# Shaping a minibinder for dynein axonemal light chain 1

How can a small helical protein satisfy a surface that mixes charged, aromatic and greasy groups? This site on dynein axonemal light chain 1 from Adineta, made mostly of loops, poses that problem to a 63-residue, two-helix minibinder.

Target: MAVKNQTRSVQTLRRESANNEVHPISTSEAIARWEKQTGQSAHQAKEIMLNGYYPPINVMDATIEKLLHCEKLSLSTNMIERIAHLNGLRHLKILSLGRNLLTNLLHLEVLNETLEELWISYNSIQKFDGILNMKKLRVLYISNNQIKDWSEIRHLASVDTLEDLVLYGNPIHDEWKKGEDAWLEAVHKLLKSLKKLDGLFLKQDFDN

Starting binder: MLTKEEKLEIVRELHKELVKKEAEMKKEAAKNGGKSFEKEQYQEYVKLAKVLTAMDEYIHFNQ

Structure prediction before any mutation:
Amino acid sequence: MAVKNQTRSVQTLRRESANNEVHPISTSEAIARWEKQTGQSAHQAKEIMLNGYYPPINVMDATIEKLLHCEKLSLSTNMIERIAHLNGLRHLKILSLGRNLLTNLLHLEVLNETLEELWISYNSIQKFDGILNMKKLRVLYISNNQIKDWSEIRHLASVDTLEDLVLYGNPIHDEWKKGEDAWLEAVHKLLKSLKKLDGLFLKQDFDN
Amino acid sequence: MLTKEEKLEIVRELHKELVKKEAEMKKEAAKNGGKSFEKEQYQEYVKLAKVLTAMDEYIHFNQ
Repeated sequence: MAVKNQTRSVQTLRRESANNEVHPISTSEAIARWEKQTGQSAHQAKEIMLNGYYPPINVMDATIEKLLHCEKLSLSTNMIERIAHLNGLRHLKILSLGRNLLTNLLHLEVLNETLEELWISYNSIQKFDGILNMKKLRVLYISNNQIKDWSEIRHLASVDTLEDLVLYGNPIHDEWKKGEDAWLEAVHKLLKSLKKLDGLFLKQDFDN
Repeated sequence: MLTKEEKLEIVRELHKELVKKEAEMKKEAAKNGGKSFEKEQYQEYVKLAKVLTAMDEYIHFNQ
């Protein structure tokens, strides 16, 4: 009797857990939930944190265009495959898109005049197309992506405002076998504006 | 007790394993077209992502 009741209880719990799936949402629903949870109006907020959202976001929809006053937007740790709808964010300085499903940086060009920091580690990005005309980009955290070609580092030289770059965990870094000092010098030779690479200050700015 | 370099090496080794685990969880989601995670597994994924973020910050700022 007790053993049968115990077994049925376990089976009932397993069935309830099996019906307990998380389905992704759009930024429209995420923003609405954020407003309810914080008591803030998204169209007036300067900082909007949608990172690690539950359910996860998989679609950036047109509601993002209404974030007219936003200076910092986090969408990290979601399931986003495509960057979209940033064209209303005229004041955006900091964008976090880390730990998503991105394969490229396309459609970031609308932020060329304002964006200062891009945090986009843990995606599958291979090329810097999308950020090469940024006028104010100072910080680029792009660790654990798929950058492998040195030509991409040379392209990034067009972003002459860039001071703080993180590249560890990309094939270009992981396949480098000539030591850390040589790695820093090889990248710095191509990116002369850099002051910091992979968390280390580049000595030439301070040692002469 | 442990030097900064010794702590960094320990964190880097663990980081490699956890990045691998995180990548596997994302890959499973991508196979299903991003349609679902089981709720408890997704919550564990978010906890792992928080740990990895803290480890990234430590590695970033202490190399």

All structures and binding effects here are computed, not measured. Every change is to the binder, and each mutant is built from and compared with the running best, initially the starting design.

## D56E

What does lengthening an acid on helix 2 do?

Prediction: Computed binding goes down. Binder E56 keeps the hydrogen bond to target Y122 but loses the salt bridge to target R99, and the binder shifts. Losing that charge pair probably hurts. The binder keeps D56.

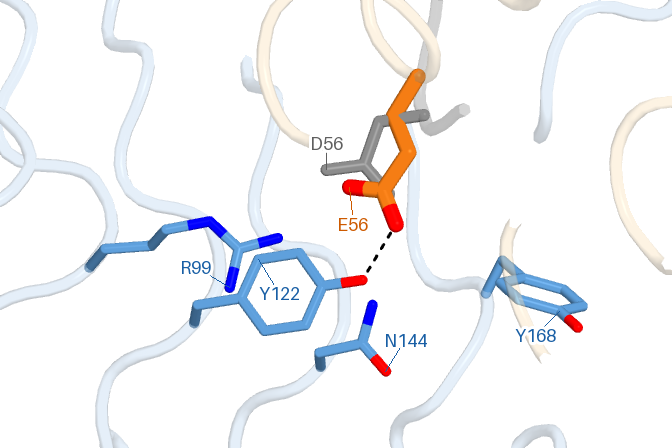
D56E, with the old side chain gray, the new one orange, and target residues including R99 and Y122 blue. Dashes in these pictures mark polar contacts in a single prediction; the discussion ignores those that don't recur across predictions.

## G34E + Y45F

What if the loop gains an acid and helix 2 loses a hydroxyl?

Prediction: The pair is strongly disfavored by the calculation. Binder G34 lay at the interface's edge, and Y45 rested against target M79. The mutant cannot be placed reliably, leaving the cause unclear.

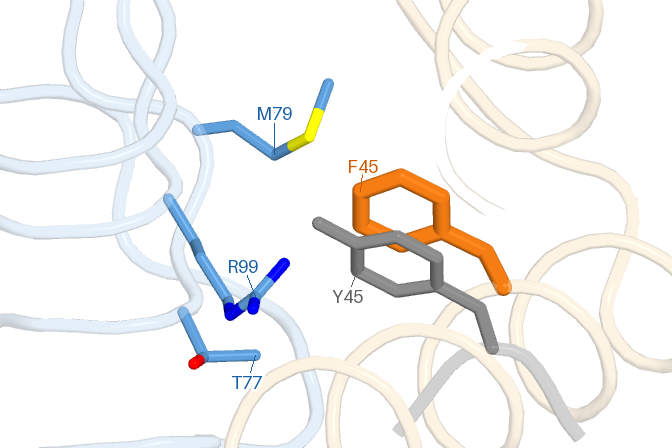
Y45F with target T77, M79 and R99.

## G34S + S36D + D56E + Q63E

How does a more acidic binder fare?

Prediction: It is far inferior by the score, with no dependable docking. Binder S36 touched target E21, so aspartate there might be repelled, though no change is isolated.

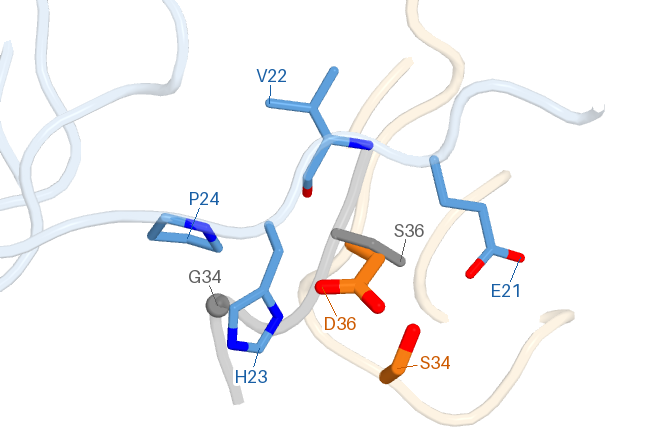
S36D and G34S with target E21, V22, H23 and P24.

## D56N

What happens when an amide replaces the acid?

Prediction: D56N is predicted to diminish binding. Its placement is uncertain, but neutral asparagine cannot form a salt bridge with target R99, the same pairing that D56E lost.

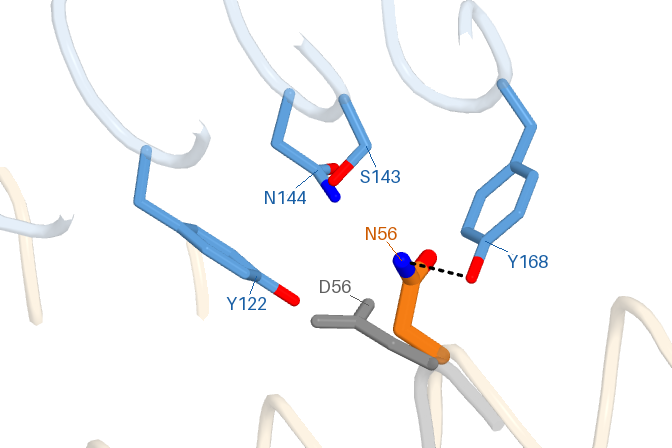
D56N with target Y122 and N144, the old binder overlaid on the new pose.

## K39S + L52F + D56E + I59Q

How does helix 2 respond to changes along its length?

Prediction: Computed binding falls steeply. Binder K39 had touched target N20, V22 and Y54, while binder L52 and D56 met target R99. Without a trustworthy model, blame cannot be assigned.

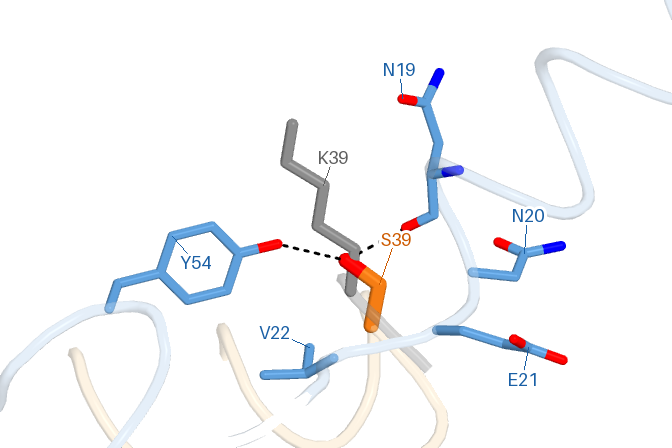
K39S with target N20, V22 and Y54.

## Y42W

What does a larger ring on helix 2 do?

Prediction: Y42W is predicted to boost binding and joins the running best. Like tyrosine, tryptophan hydrogen-bonds to the target's Y53 backbone and lies against Y54 and P56, but it also reaches T77, N78 and M79. This broader coverage apparently outweighs binder K39's lost contacts with target N20 and V22.

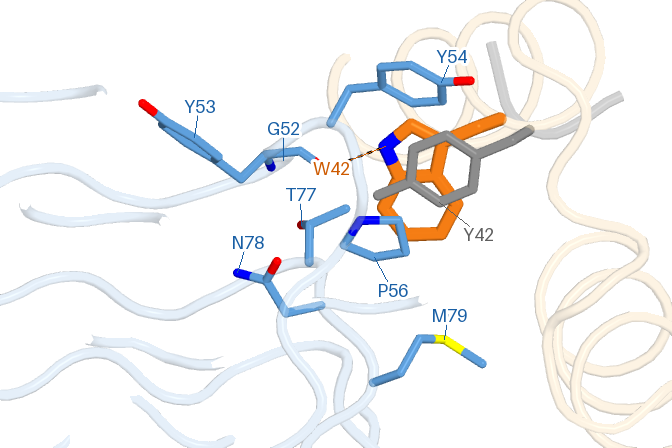
Y42W with target Y53, Y54, P56, T77, N78 and M79.

## E22K + A29V + F37Y + I59M

What follows when these changes include a charge reversal on helix 1?

Prediction: The mutant is inferior by the score. The binder shifts, its loop residue Y37 reaching target P24 and P56. Binder K22 takes over target N100 and L101 from binder K26, which also releases the target's Y122 backbone. Lysine near target R99 may be unfavorable.

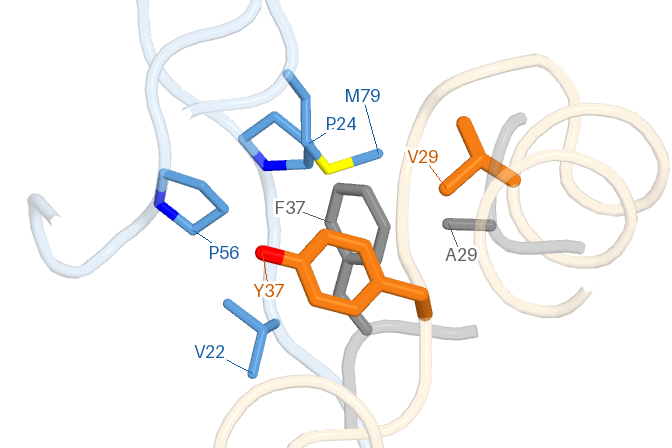
F37Y and A29V with target V22, P24, P56 and M79, the old binder overlaid on the new pose.

## H15K + A49N

How do a lysine on helix 1 and an amide on helix 2 fare?

Prediction: Together they are predicted to be very harmful. Binder H15 had hydrogen-bonded to target Y122, and binder A49 sat against target R99. A lost bond or crowding is plausible, but the new arrangement is unresolved.

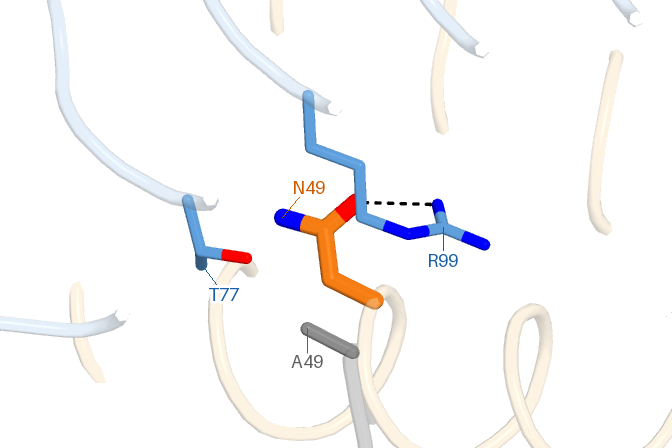
A49N with target T77 and R99.

## K26T + A29G + F37N + K39R

What if several side chains in and near the loop shrink while another grows?

Prediction: Computed binding drops sharply, and no reliable complex emerges. Threonine probably lacks binder K26's reach to the target's N100 and Y122 backbones, and F37N removes a ring that covered target V22 and M79.

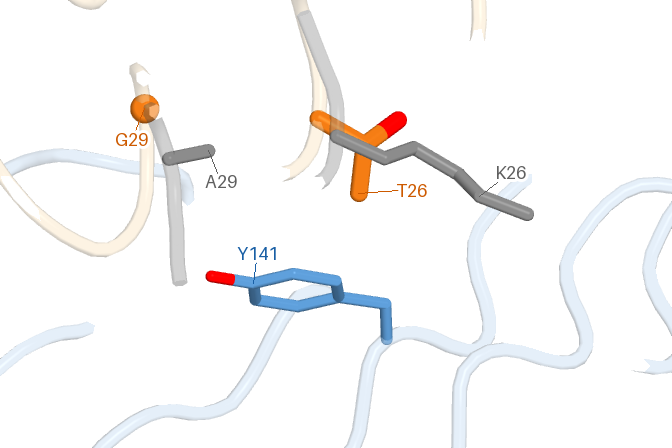
K26T and A29G with target Y141, the old binder overlaid on the new pose.

## K26Y + V46Q + L52E + T53E

Does a more polar helix 2 suit a new tyrosine on helix 1?

Prediction: The calculation heavily disfavors this set. Binder T53 had hydrogen-bonded to target R99. Nearby acids might seem complementary, but the binder also loses K26's backbone-binding amine. The model is too uncertain to separate these effects.

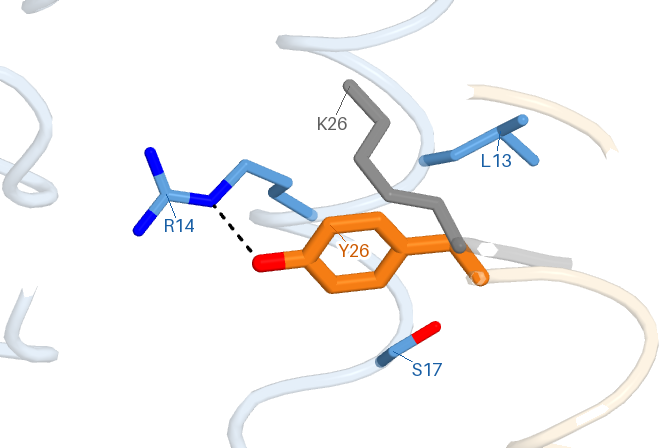
K26Y with target L13, R14 and S17, the old binder overlaid on the new pose.

## A29Y + K35I + Y45K + D56F

What comes of redistributing rings and charges?

Prediction: Binding is predicted to diminish greatly, with no credible placement. Phenylalanine cannot reproduce binder D56's polar bonds to target R99 and Y122, and Y45K removes a ring from target T77. Either could contribute.

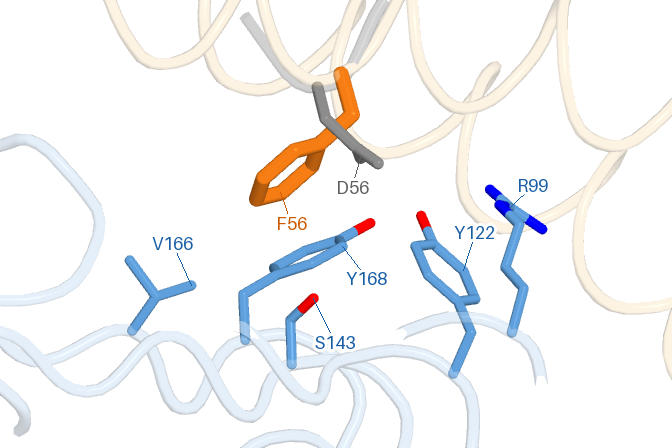
D56F with target R99, Y122 and Y168.

## H15N + K39R

Do two fairly conservative changes matter?

Prediction: The pair is far inferior by the score. Binder H15 had bonded to target Y122, and binder K39 leaned on target Y54. With the geometry undetermined, contacts do not explain so large a loss.

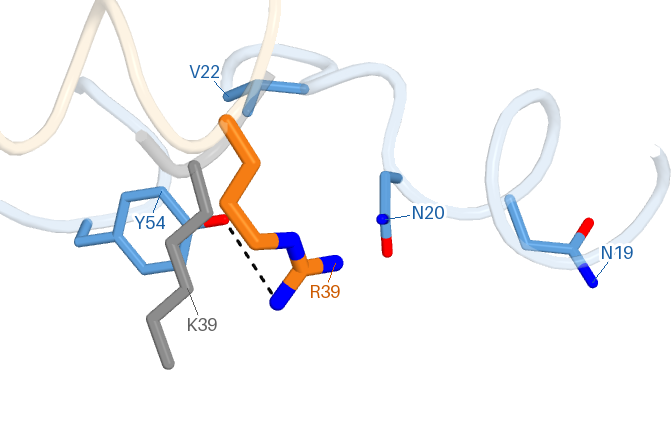
K39R with target N20, V22 and Y54.

## A30L + S36T + T53D + D56E

What if added bulk around the loop accompanies rearranged acids on helix 2?

Prediction: Computed binding rises greatly, and all four changes enter the running best. Previously unengaged, binder position 30 now meets hydrophobic target M79 and L101, and binder T36 hydrogen-bonds to target E21. Binder D53 turns a hydrogen bond with target R99 into a salt bridge, and binder E22 also pairs with R99.

These acids may compensate for E56 releasing the arginine, explaining how a change disfavored alone is tolerated here. Binder K26 and W42 each lose a hydrogen bond to the target backbone, and no single change can claim the gain.

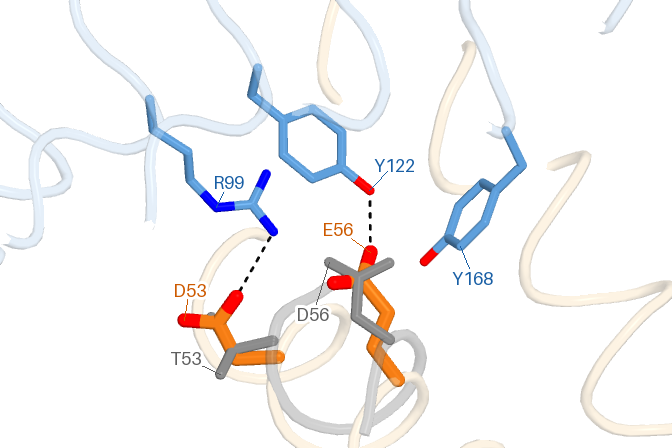
D56E and T53D with target R99, Y122 and Y168.

## T36I + H60F

What happens when two polar side chains turn hydrophobic?

Prediction: The exchange is predicted to be harmful. Binder I36 loses the hydrogen bond to target E21. Late in helix 2, F60 trades a hydrogen bond to target K196 for packing around target V166 and Y168, which apparently does not repay the losses.

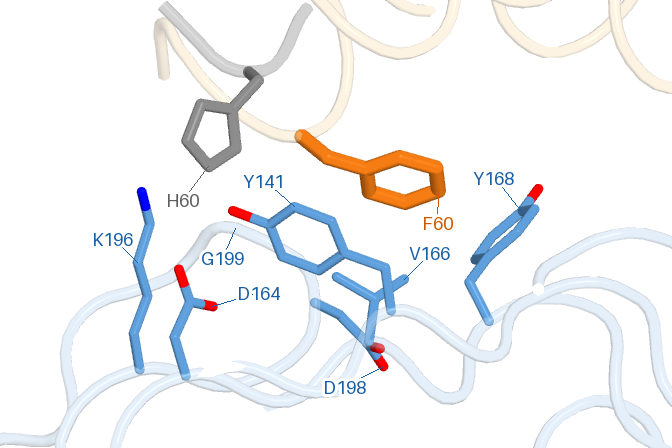
H60F with target V166, Y168 and K196.

## A29I + A54V

Does enlarging an alanine on each helix matter?

Prediction: This mutant is superior by the score and becomes the running best. Binder I29 only grazes target M79, and binder V54 has no lasting target contact, so the effect may be indirect. Binder W42 regains its bond to target Y53, and binder K35 pairs backbones with target V22, although binder T36 releases target E21.

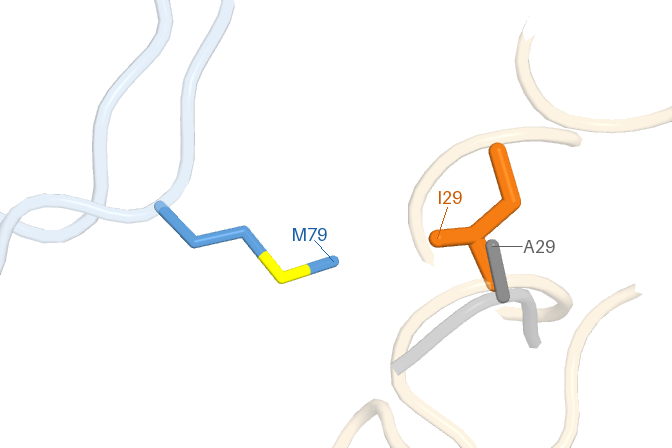
A29I with target M79.

## L30F + W42Y

What if position 30 gains a ring while 42 returns to tyrosine?

Prediction: Computed binding goes down sharply. Binder F30 adds contact with target M79, but Y42 gives up packing on target T77, N78 and M79 and moves its hydrogen bond from the Y53 backbone to T77's. This fits the earlier preference for tryptophan, though L30F may contribute.

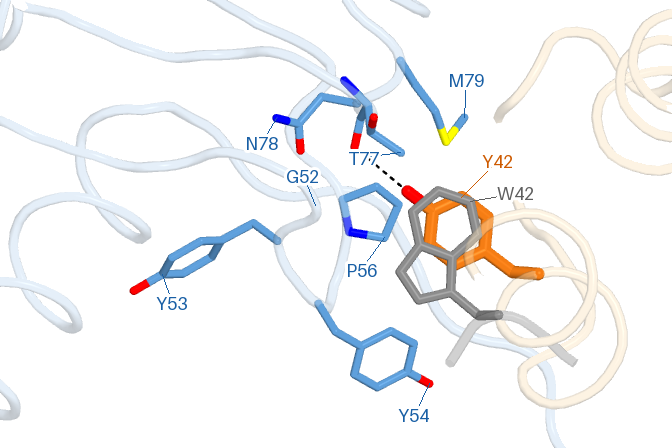
W42Y with target Y53, Y54, P56, T77 and M79.

## I29F + G34Y + V46N + E56D

How do extra rings around the loop combine with changes on helix 2?

Prediction: The combination is strongly disfavored. Binder F29 and Y34 both reach target M79, and Y34 hydrogen-bonds to target E81. However, binder K35 loses its backbone bond to target V22, and binder E22 loses its salt bridge to target R99, which binder D56 does not reclaim. Replacing the flexible glycine may distort the loop.

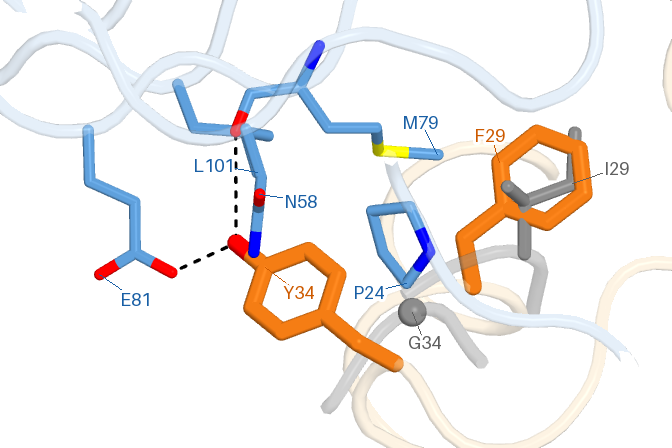
G34Y and I29F with target P24, M79 and E81, the old binder overlaid on the new pose.

## What this target wants

The best design carries A29I + A30L + S36T + Y42W + T53D + A54V + D56E. It is far superior to the start by the score, with a confidently modelled interface.

Final binder: MLTKEEKLEIVRELHKELVKKEAEMKKEILKNGGKTFEKEQWQEYVKLAKVLDVMEEYIHFNQ

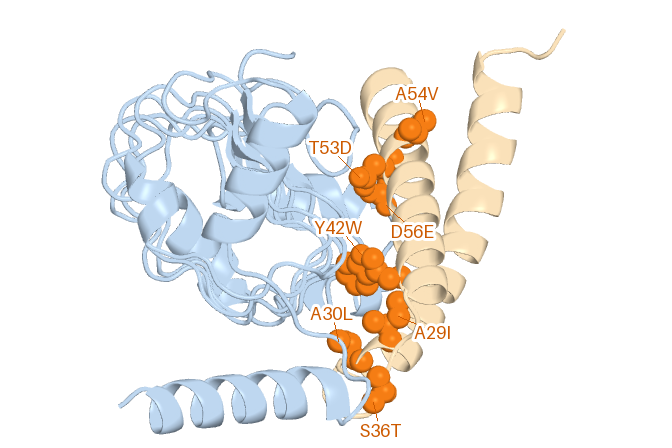
The final complex, target pale blue and binder pale orange, with changed side chains as orange spheres.

The predictions favor tryptophan at binder position 42, the only gain traced to a single change. Together with binder F37, it covers the target's Y54, P56 and M79. They also favor acids around target R99, supplied here by binder E22 and D53, while binder E56 bonds to target Y122.

Support for other binder positions comes only from combined changes: leucine at 30 against target L101, lysine at 26 reaching the target's N100 backbone, histidine at 60 bonding to target Y141 and D164, and a loop backbone that pairs with target V22.

The predictions argue against removing a salt bridge to target R99 without a replacement or shrinking binder W42. More tentatively, they discourage replacing binder G34, H15 or K39, or making binder positions 36 and 60 both hydrophobic.